# Reading a Nanobody Interface, One Mutation at a Time

The target is an XRE family transcriptional regulator from Microbacteriaceae, and the binder is a nanobody.

Target sequence: MRVNKQGAQVATLAVNENNLERIRAGRTIKDFAAELSVDASTVSRLVSGKAEPGPRIIAALLDTYPYPFDYFFRVTDAA

Starting binder sequence: EVQLVESGGGVVQPGGSLRLSCVASRIDISINAMAWYRQTPGNQRDWLATIRVSGITSYADSVKGRFTVSRDNAKNTVYLQMNSLRPEDTALYYCRDNTNDYWGQGTLVTVSS

Predicted structure:
């Protein structure tokens, strides 16, 4: 269960890891991150499901691979 | 059907320049992100540069400062300006439509003395 600063339950975003891997198409994390203009560590945590996507990487993905939002992301009822 | 046709490849001396073109048909490149890759025999395609829908450009470290990607939406064409060419830039160069995962057939660049 995830809560905000006020203790209320909040929804979070998760990535579609399979679709992210499809667009990465076997490239290194370094090259994929360079294409997106983000740190390689940020991409690594995202593709492994360890981080919620922030607004900068969301914008970069939609700008670089202009699929619908739900191709990349889903709302989750996080534990 | 969608086609991407690369042109402008050829033989140049080290230190020389080439401008590659990729003419797209049956897709509108103004609403797509377009990229350039290259391939040597026996190897995977290497990413070089991307121009996003927004017009933001990104480059691999190996070509940053030497290569410039651009597009002319009125001509439905993407360009790769290659300066300060080196023998290791010898490869088959491909244009890619990131959105629809279409690839051209490639144009050969040979850099040799």
């Amino acid at each position: 269960m995830r809560v905000n600063k006020q203790g209320a339950q909040v929804a979070t975003l998760a990535v579609n890891e399979n679709n992210l891997e499809r667009i990465r198409a076997g490239r290194t994390i370094k090259d994929f991150a360079a294409e997106l203009s983000v740190d390689a560590s940020t991409v690594s945590r995202l593709v492994s499901g360890k981080a919620e996507p922030g607004p900068r990487i969301i914008a970069a993905l939609l700008d670089t691979y202009p699929y619908p939002f739900d191709y990349f992301f889903r709302v989750t009822d996080a534990a | 059907e969608v086609q991407l046709v690369e042109s402008g490849g050829g033989v140049v001396q080290p230190g020389g320049s080439l401008r590659l073109s990729c003419v797209a048909s049956r897709i509108d490149i103004s609403i797509n992100a377009m990229a350039w890759y290259r391939q040597t025999p026996g190897n995977q395609r290497d990413w070089l540069a991307t121009i996003r829908v927004s017009g933001i450009t990104s480059y691999a470290d190996s070509v940053k400062g030497r290569f410039t990607v651009s597009r002319d939406n009125a001509k439905n064409t993407v360009y790769l300006q290659m300066n300060s060419l080196r023998p290791e830039d010898t490869a088959l160069y491909y244009c890619r439509d990131n959105t629809n995962d279409y690839w051209g057939q490639g144009t050969l660049v040979t850099v040799s003395s």

Every structure and every outcome below is a computed prediction, and none has been tested in the laboratory. Residues are numbered sequentially along each chain shown.

## 1. I31→L

If the binder takes on I31→L, its engagement with the target will likely be enhanced. I31 lies in CDR1, at the edge of the interface, where it makes only glancing contact with the target's P66. L31 does the same. Leucine and isoleucine are both nonpolar and equal in size, differing only in where the side chain branches, and the contacts do not explain the predicted gain. L31 is carried forward.

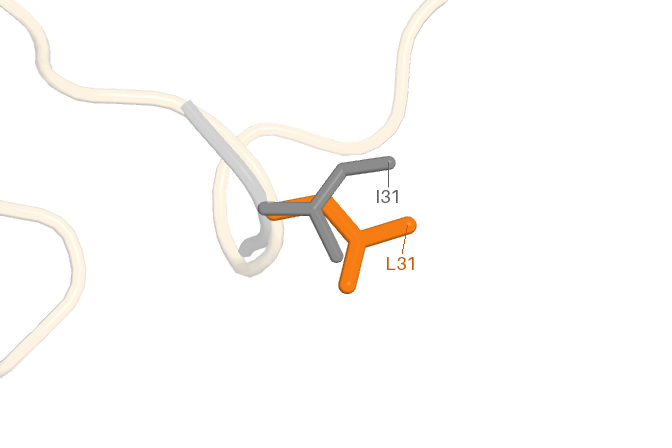
Close-up of the I31→L mutation, with the old side chain in gray and the new one in orange; no target residue (blue) is close enough to be drawn. Each close-up shows one of several predicted models, with close polar atoms joined by dashes; the text goes by what most predictions agree on, which may be fewer bonds.

## 2. N98→F

When introduced into this binder, N98→F is predicted to impair binding to the target severely. N98, in CDR3, is a polar anchor: its side chain hydrogen-bonds to the target's E35 and to the backbone of T64, and it also packs against Y65. F98 keeps only the packing on Y65. Elsewhere, the binder's V53 loses its packing on P66, and the backbone of T99 loses its hydrogen bond to Y67. A likely reason is that phenylalanine, though aromatic like its neighbor Y65, has no polar group to replace the lost hydrogen bonds. N98 stays.

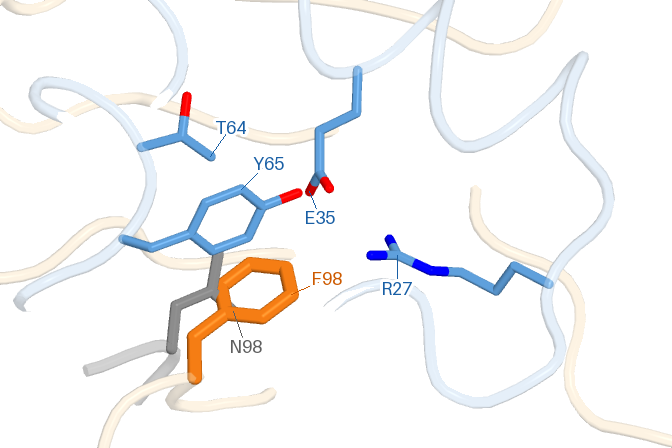
Close-up of the N98→F mutation, with the target's R27, E35, T64 and Y65.

## 3. N32→S/R52→K

The target is predicted to associate more readily with the N32→S/R52→K variant than with the best design so far. N32, in CDR1, has no steady contact with the target, and S32 merely grazes P66. R52, in CDR2, reaches widely: it forms a salt bridge with D63, hydrogen-bonds to S37, T64 and the backbone of E35 and L36, and packs on A60, D63 and T64. K52 keeps the hydrogen bonds to S37 and the E35 and L36 backbone, along with packing on D63 and T64, but the modelled salt bridge is gone.

The contact list therefore shrinks rather than grows, and it does not explain the predicted gain. Lysine does preserve the positive charge near D63. The two mutations arrive together, so neither can be credited alone. Both are carried forward.

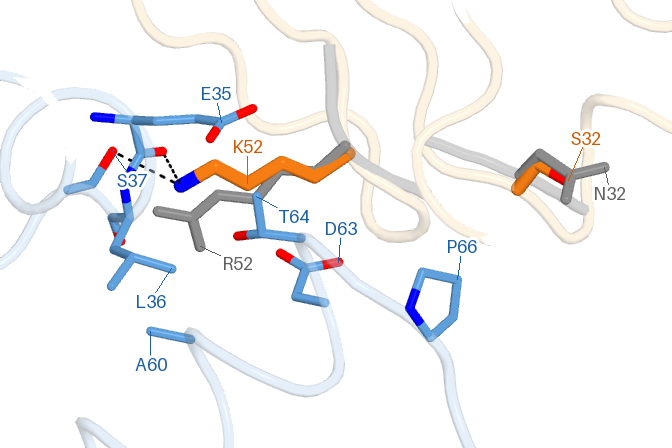
Close-up of the N32→S/R52→K mutations, with the target's E35, L36, S37, A60, D63, T64 and P66.

## 4. T50→N/T99→I

Predicted affinity for the T50→N/T99→I variant goes down sharply. T50, in CDR2, hydrogen-bonds to the target's E35 and packs on it. T99, in CDR3, packs on P66 and Y67, and its backbone hydrogen-bonds to Y67. The model cannot place this variant with confidence, so its new contacts cannot be read. One possible reason is the loss of threonine's hydroxyl beside E35, but the pair does not show which mutation matters more. Neither is kept.

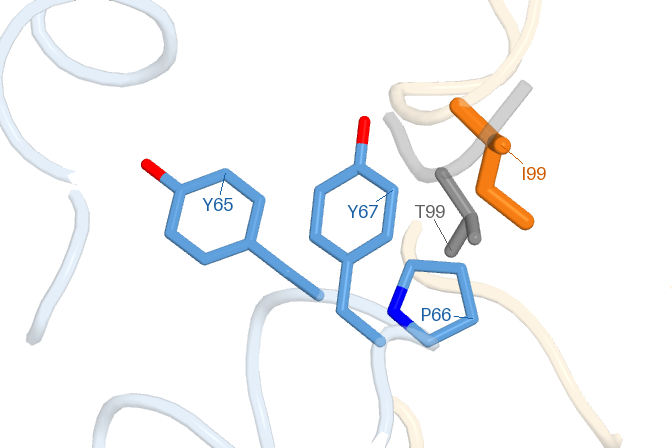
Close-up of the T99→I mutation, with the target's Y65, P66 and Y67.

## 5. S58→N/T99→I

Swapped into the best design so far, the S58→N/T99→I change is expected to impair binding to the target. S58, in CDR2, packs on E35 and hydrogen-bonds to its backbone. N58 still packs there but loses that hydrogen bond, and the binder's K52 loses its own to S37. I99, by contrast, keeps all of T99's contacts with P66 and Y67. The contacts thus point toward position 58, where the bulkier asparagine may fit less well than serine, though the pairing leaves this unproven. S58 and T99 remain.

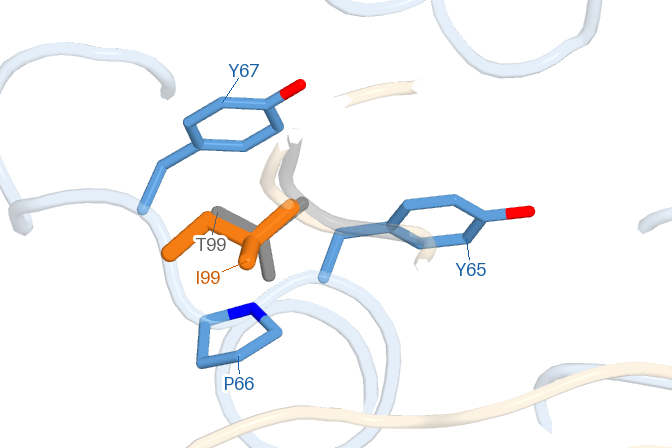
Close-up of the T99→I mutation, with the target's Y65, P66 and Y67.

## 6. K52→L/S58→A

In terms of predicted binding, K52→L/S58→A is a large step backward from the best design so far. K52 supplies hydrogen bonds to S37 and to the backbone of E35 and L36, while S58 supplies another to the backbone of E35. Leucine and alanine have nonpolar side chains that can form no hydrogen bonds, which probably accounts for much of the decline. No reliable pose emerges, and the two losses cannot be separated. K52 and S58 stay.

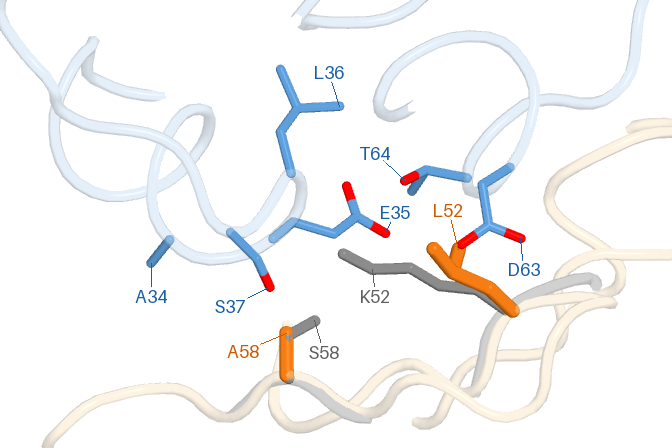
Close-up of the K52→L/S58→A mutations, with the variant laid onto the earlier design's pose and the target's A34, E35, L36, S37, D63 and T64.

## 7. S32→W/Y59→V

If the binder takes on S32→W/Y59→V, its engagement with the target will likely be impaired. W32, in CDR1, packs firmly on P66, which S32 only grazes. Y59, in CDR2, brushes A34, and V59 loses even that. Added contact at P66 therefore does not guarantee a better prediction. The reason is uncertain: tryptophan's bulk may carry a cost, or the loss of tyrosine may matter. The best design so far keeps S32 and Y59.

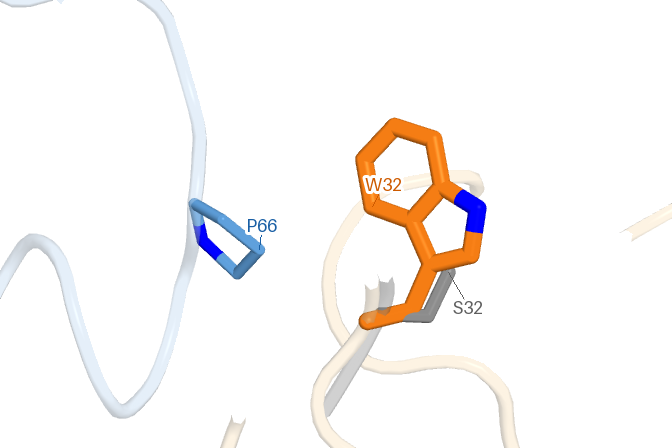
Close-up of the S32→W mutation, with the target's P66.

## 8. A33→V/N98→D

When introduced into this binder, A33→V/N98→D is predicted to impair binding to the target severely. A33 is a small CDR1 residue packed on T64, and N98 is the CDR3 anchor that hydrogen-bonds to E35 and the T64 backbone. The variant has no trustworthy modelled pose. Aspartate would bring a negative charge toward the negatively charged E35, a plausible source of repulsion, but valine's extra bulk at position 33 may also contribute. Neither mutation is retained.

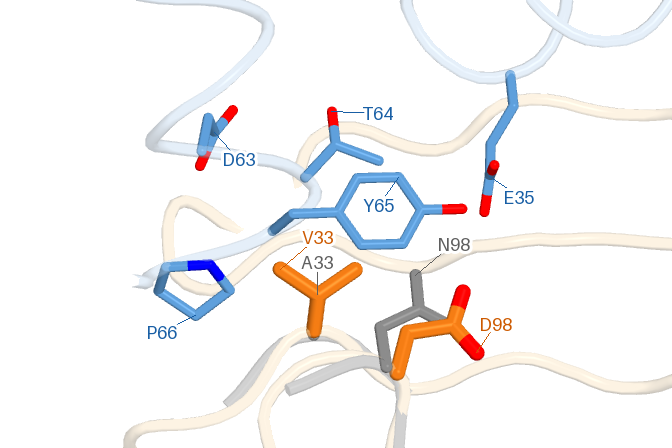
Close-up of the A33→V/N98→D mutations, with the variant laid onto the earlier design's pose and the target's E35, D63, T64, Y65 and P66.

## 9. I56→L/T99→N

The target is predicted to associate with the I56→L/T99→N variant about as readily as with the best design so far. I56, in CDR2, lies at the margin, grazing S37 and D63; L56 grazes D63 alone. N99 holds its packing on P66 and its backbone hydrogen bond to Y67, but no longer packs on Y67. Elsewhere, the binder's Y37 gains a hydrogen bond to the target's R27, while the binder's R96 comes near that same like-charged residue. These small shifts may offset one another. The best design so far is unchanged.

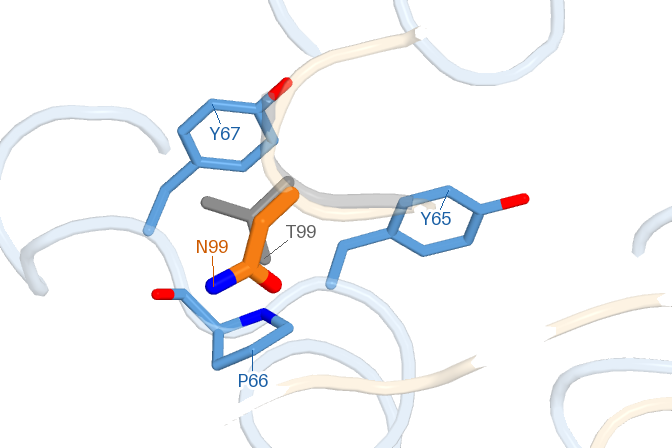
Close-up of the T99→N mutation, with the target's Y65, P66 and Y67.

## 10. D28→I/S32→H

Predicted affinity for the D28→I/S32→H variant goes up. Both positions are in CDR1. Neither D28 nor I28 has a steady contact with the target, and H32 touches P66 as lightly as S32 did. The direct contacts therefore do not explain the gain, and it cannot be assigned to either mutation. I28 and H32 are both carried forward.

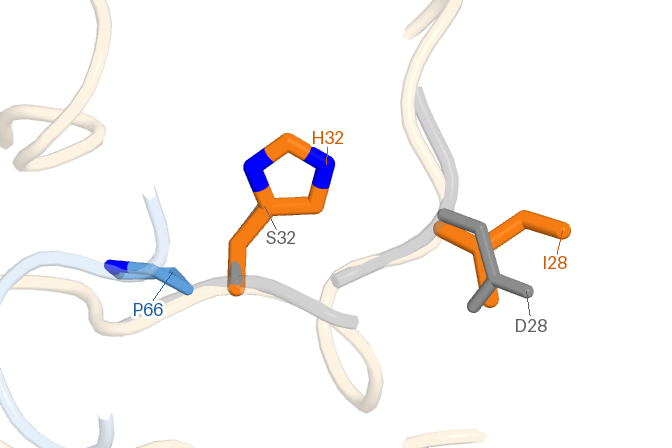
Close-up of the D28→I/S32→H mutations, with the target's P66.

## 11. T50→I/R96→Y

Swapped into the best design so far, the T50→I/R96→Y change is expected to impair binding to the target severely. T50 again provides the hydrogen bond to E35, while R96, in CDR3, has no steady contact to lose. Isoleucine resembles threonine in its branching but lacks the hydroxyl, which may be what E35 misses. The pose is too uncertain to confirm this, and R96→Y could also play a part. T50 and R96 stay.

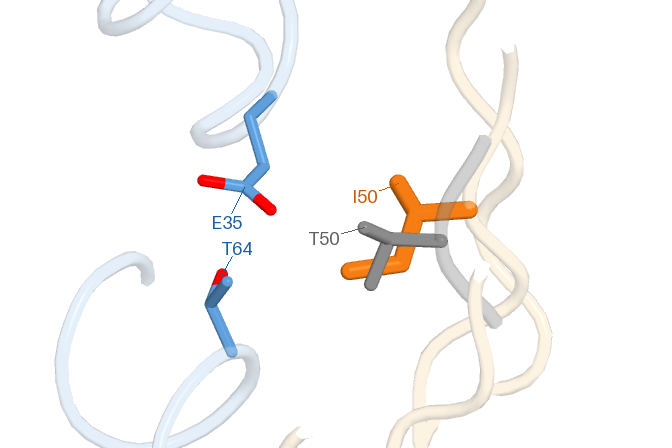
Close-up of the T50→I mutation, with the target's E35 and T64.

## 12. S54→D

In terms of predicted binding, S54→D is a large step backward from the best design so far. S54, in CDR2, hydrogen-bonds to the target's D63 through both its backbone and its side chain. Aspartate puts a second negative charge beside D63, and repulsion is the likely reason that the model loses confidence in the pose. Here the mutation stands alone, so the predicted decline belongs to it. S54 is kept.

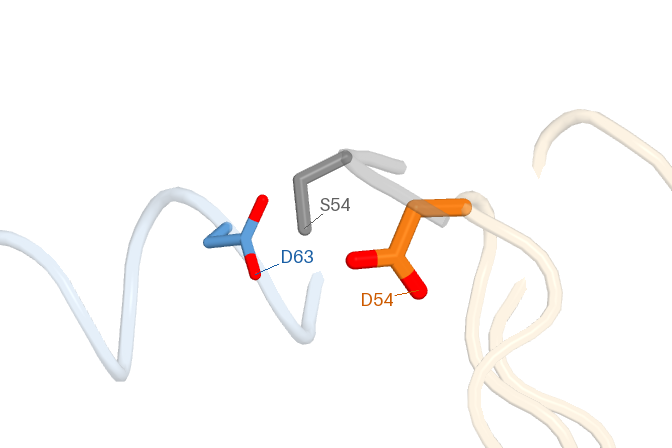
Close-up of the S54→D mutation, with the target's D63.

## 13. V53→I/N98→D

If the binder takes on V53→I/N98→D, its engagement with the target will likely be severely impaired. V53, in CDR2, pairs with D63 backbone to backbone and packs on P66. I53 keeps the backbone pairing but packs on D63 instead of P66. D98 still packs on Y65, yet it loses the hydrogen bonds to E35 and the T64 backbone and now sits near E35 with a like charge. That repulsion is a probable cause, although V53→I may add to the harm. Both original residues remain.

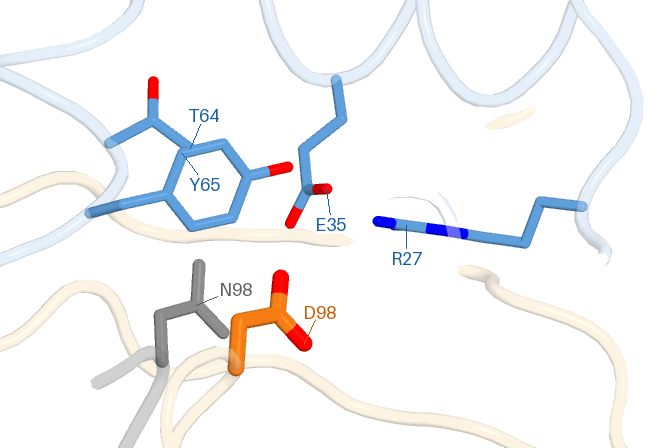
Close-up of the N98→D mutation, with the target's R27, E35, T64 and Y65.

## 14. S54→H/T99→L

When introduced into this binder, S54→H/T99→L is predicted to impair binding to the target severely. H54 retains both of S54's hydrogen-bonding contacts with D63. L99 packs on P66 and Y67 and gains a backbone hydrogen bond to Y67, but gives up T99's packing on Y65. Such modest changes do not account for so large a predicted loss, and the pair leaves its source open. S54 and T99 stay.

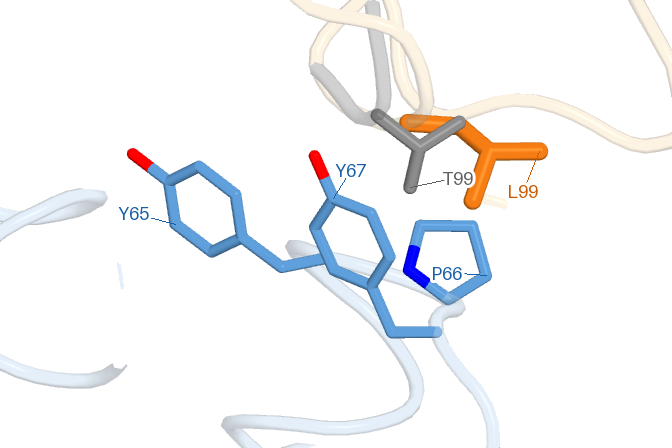
Close-up of the T99→L mutation, with the target's Y65, P66 and Y67.

## 15. T50→L/T99→N

The target is predicted to associate far less readily with the T50→L/T99→N variant than with the best design so far. No dependable pose is available. T99→N was roughly neutral alongside I56→L, so suspicion falls on T50→L, which removes the hydroxyl facing E35. This remains an inference, since the earlier background and partner mutation were different. Neither change is adopted.

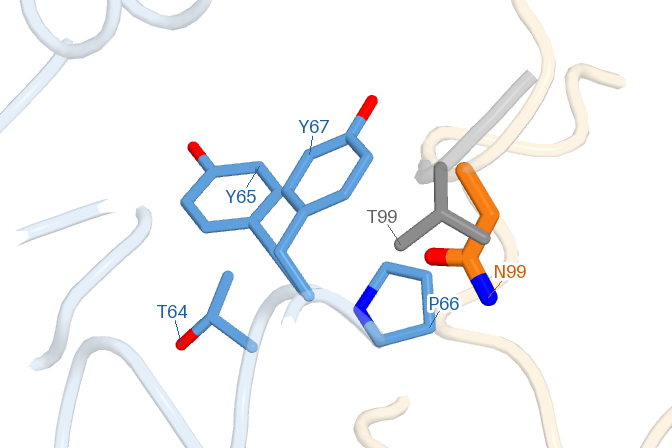
Close-up of the T99→N mutation, with the target's T64, Y65, P66 and Y67.

## 16. A33→N/I56→Y

Predicted affinity for the A33→N/I56→Y variant goes down sharply. A33 packs on T64, whereas I56 only skims D63. Both replacements are larger than the residues they replace, and crowding is a reasonable suspicion, especially at the closely packed A33. With no confident placement, the contacts cannot settle the matter or divide the blame. A33 and I56 remain.

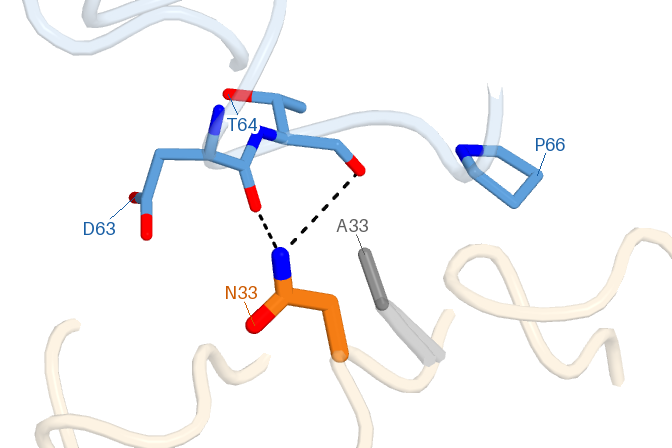
Close-up of the A33→N mutation, with the target's D63, T64 and P66.

## 17. S58→D/N100→T

Swapped into the best design so far, the S58→D/N100→T change is expected to impair binding to the target severely. S58 packs on E35 and hydrogen-bonds to its backbone, while N100, in CDR3, just grazes Y67. Aspartate would set a negative charge against E35, so repulsion is a likely contributor. The modelled pose is unreliable, and N100→T cannot be excluded as a factor. S58 and N100 are kept.

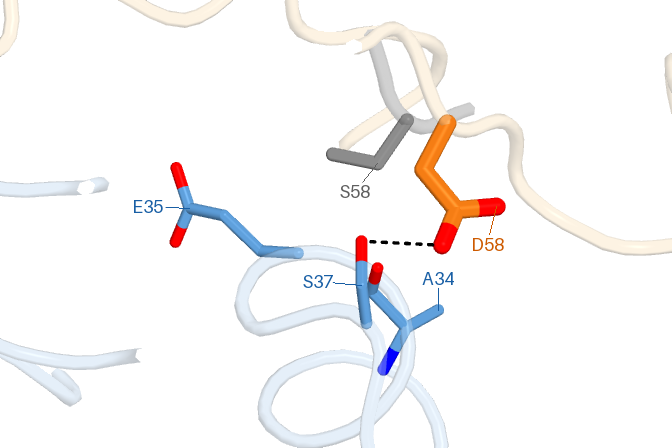
Close-up of the S58→D mutation, with the target's A34, E35 and S37.

## 18. L31→M

In terms of predicted binding, L31→M is neither a gain nor a loss relative to the best design so far. M31 grazes P66 just as L31 does. The two side chains are both nonpolar and similar in size, which fits the unchanged prediction. L31 stays.

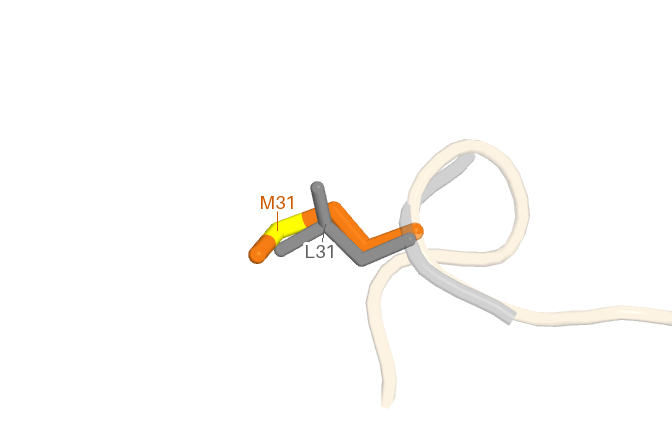
Close-up of the L31→M mutation; no target residue is close enough to be drawn.

## The final design

The best design overall carries D28→I, I31→L, N32→H and R52→K relative to the start. It is predicted to bind far better than the starting nanobody, with a confidently modelled interface.

Final binder sequence: EVQLVESGGGVVQPGGSLRLSCVASRIIISLHAMAWYRQTPGNQRDWLATIKVSGITSYADSVKGRFTVSRDNAKNTVYLQMNSLRPEDTALYYCRDNTNDYWGQGTLVTVSS

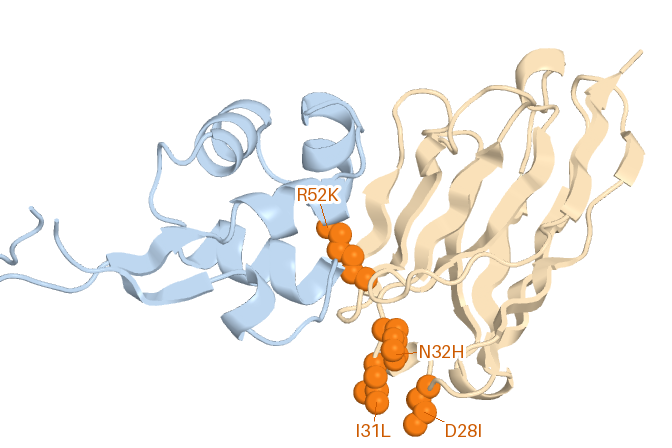
The whole final complex, with the target in pale blue, the binder in pale orange, and the side chains that differ from the start shown as orange spheres.

## What this target wants from a binder

The predictions favor a polar CDR2 built around the target's E35 and D63. Position 50 favors threonine, whose hydroxyl can meet E35; asparagine, isoleucine and leucine all fared far worse, though always beside another mutation. Position 58 favors a small hydroxyl side chain, since asparagine, alanine and aspartate all lowered the prediction, again in pairs. Position 52 favors a long, positively charged residue. Lysine was part of a gain, and leucine part of a large loss.

At position 54, serine suits D63. Aspartate alone was strongly unfavorable, and histidine fared badly in a pair. In CDR3, N98 is best left as asparagine: phenylalanine alone was highly unfavorable, and aspartate fared badly in both pairs. T99 contributes packing around P66 and Y67 but seems more tolerant, as asparagine was neutral in one pairing.

CDR1 splits in two. A33 probably needs to stay small, while positions 28, 31 and 32 leave room for improvement, with isoleucine, leucine and histidine favored there for reasons the contacts do not reveal. Above all, the predictions advise against placing negative charge near E35 or D63, giving up the polar groups that meet them, or assuming that more contact, as with tryptophan on P66, means better binding.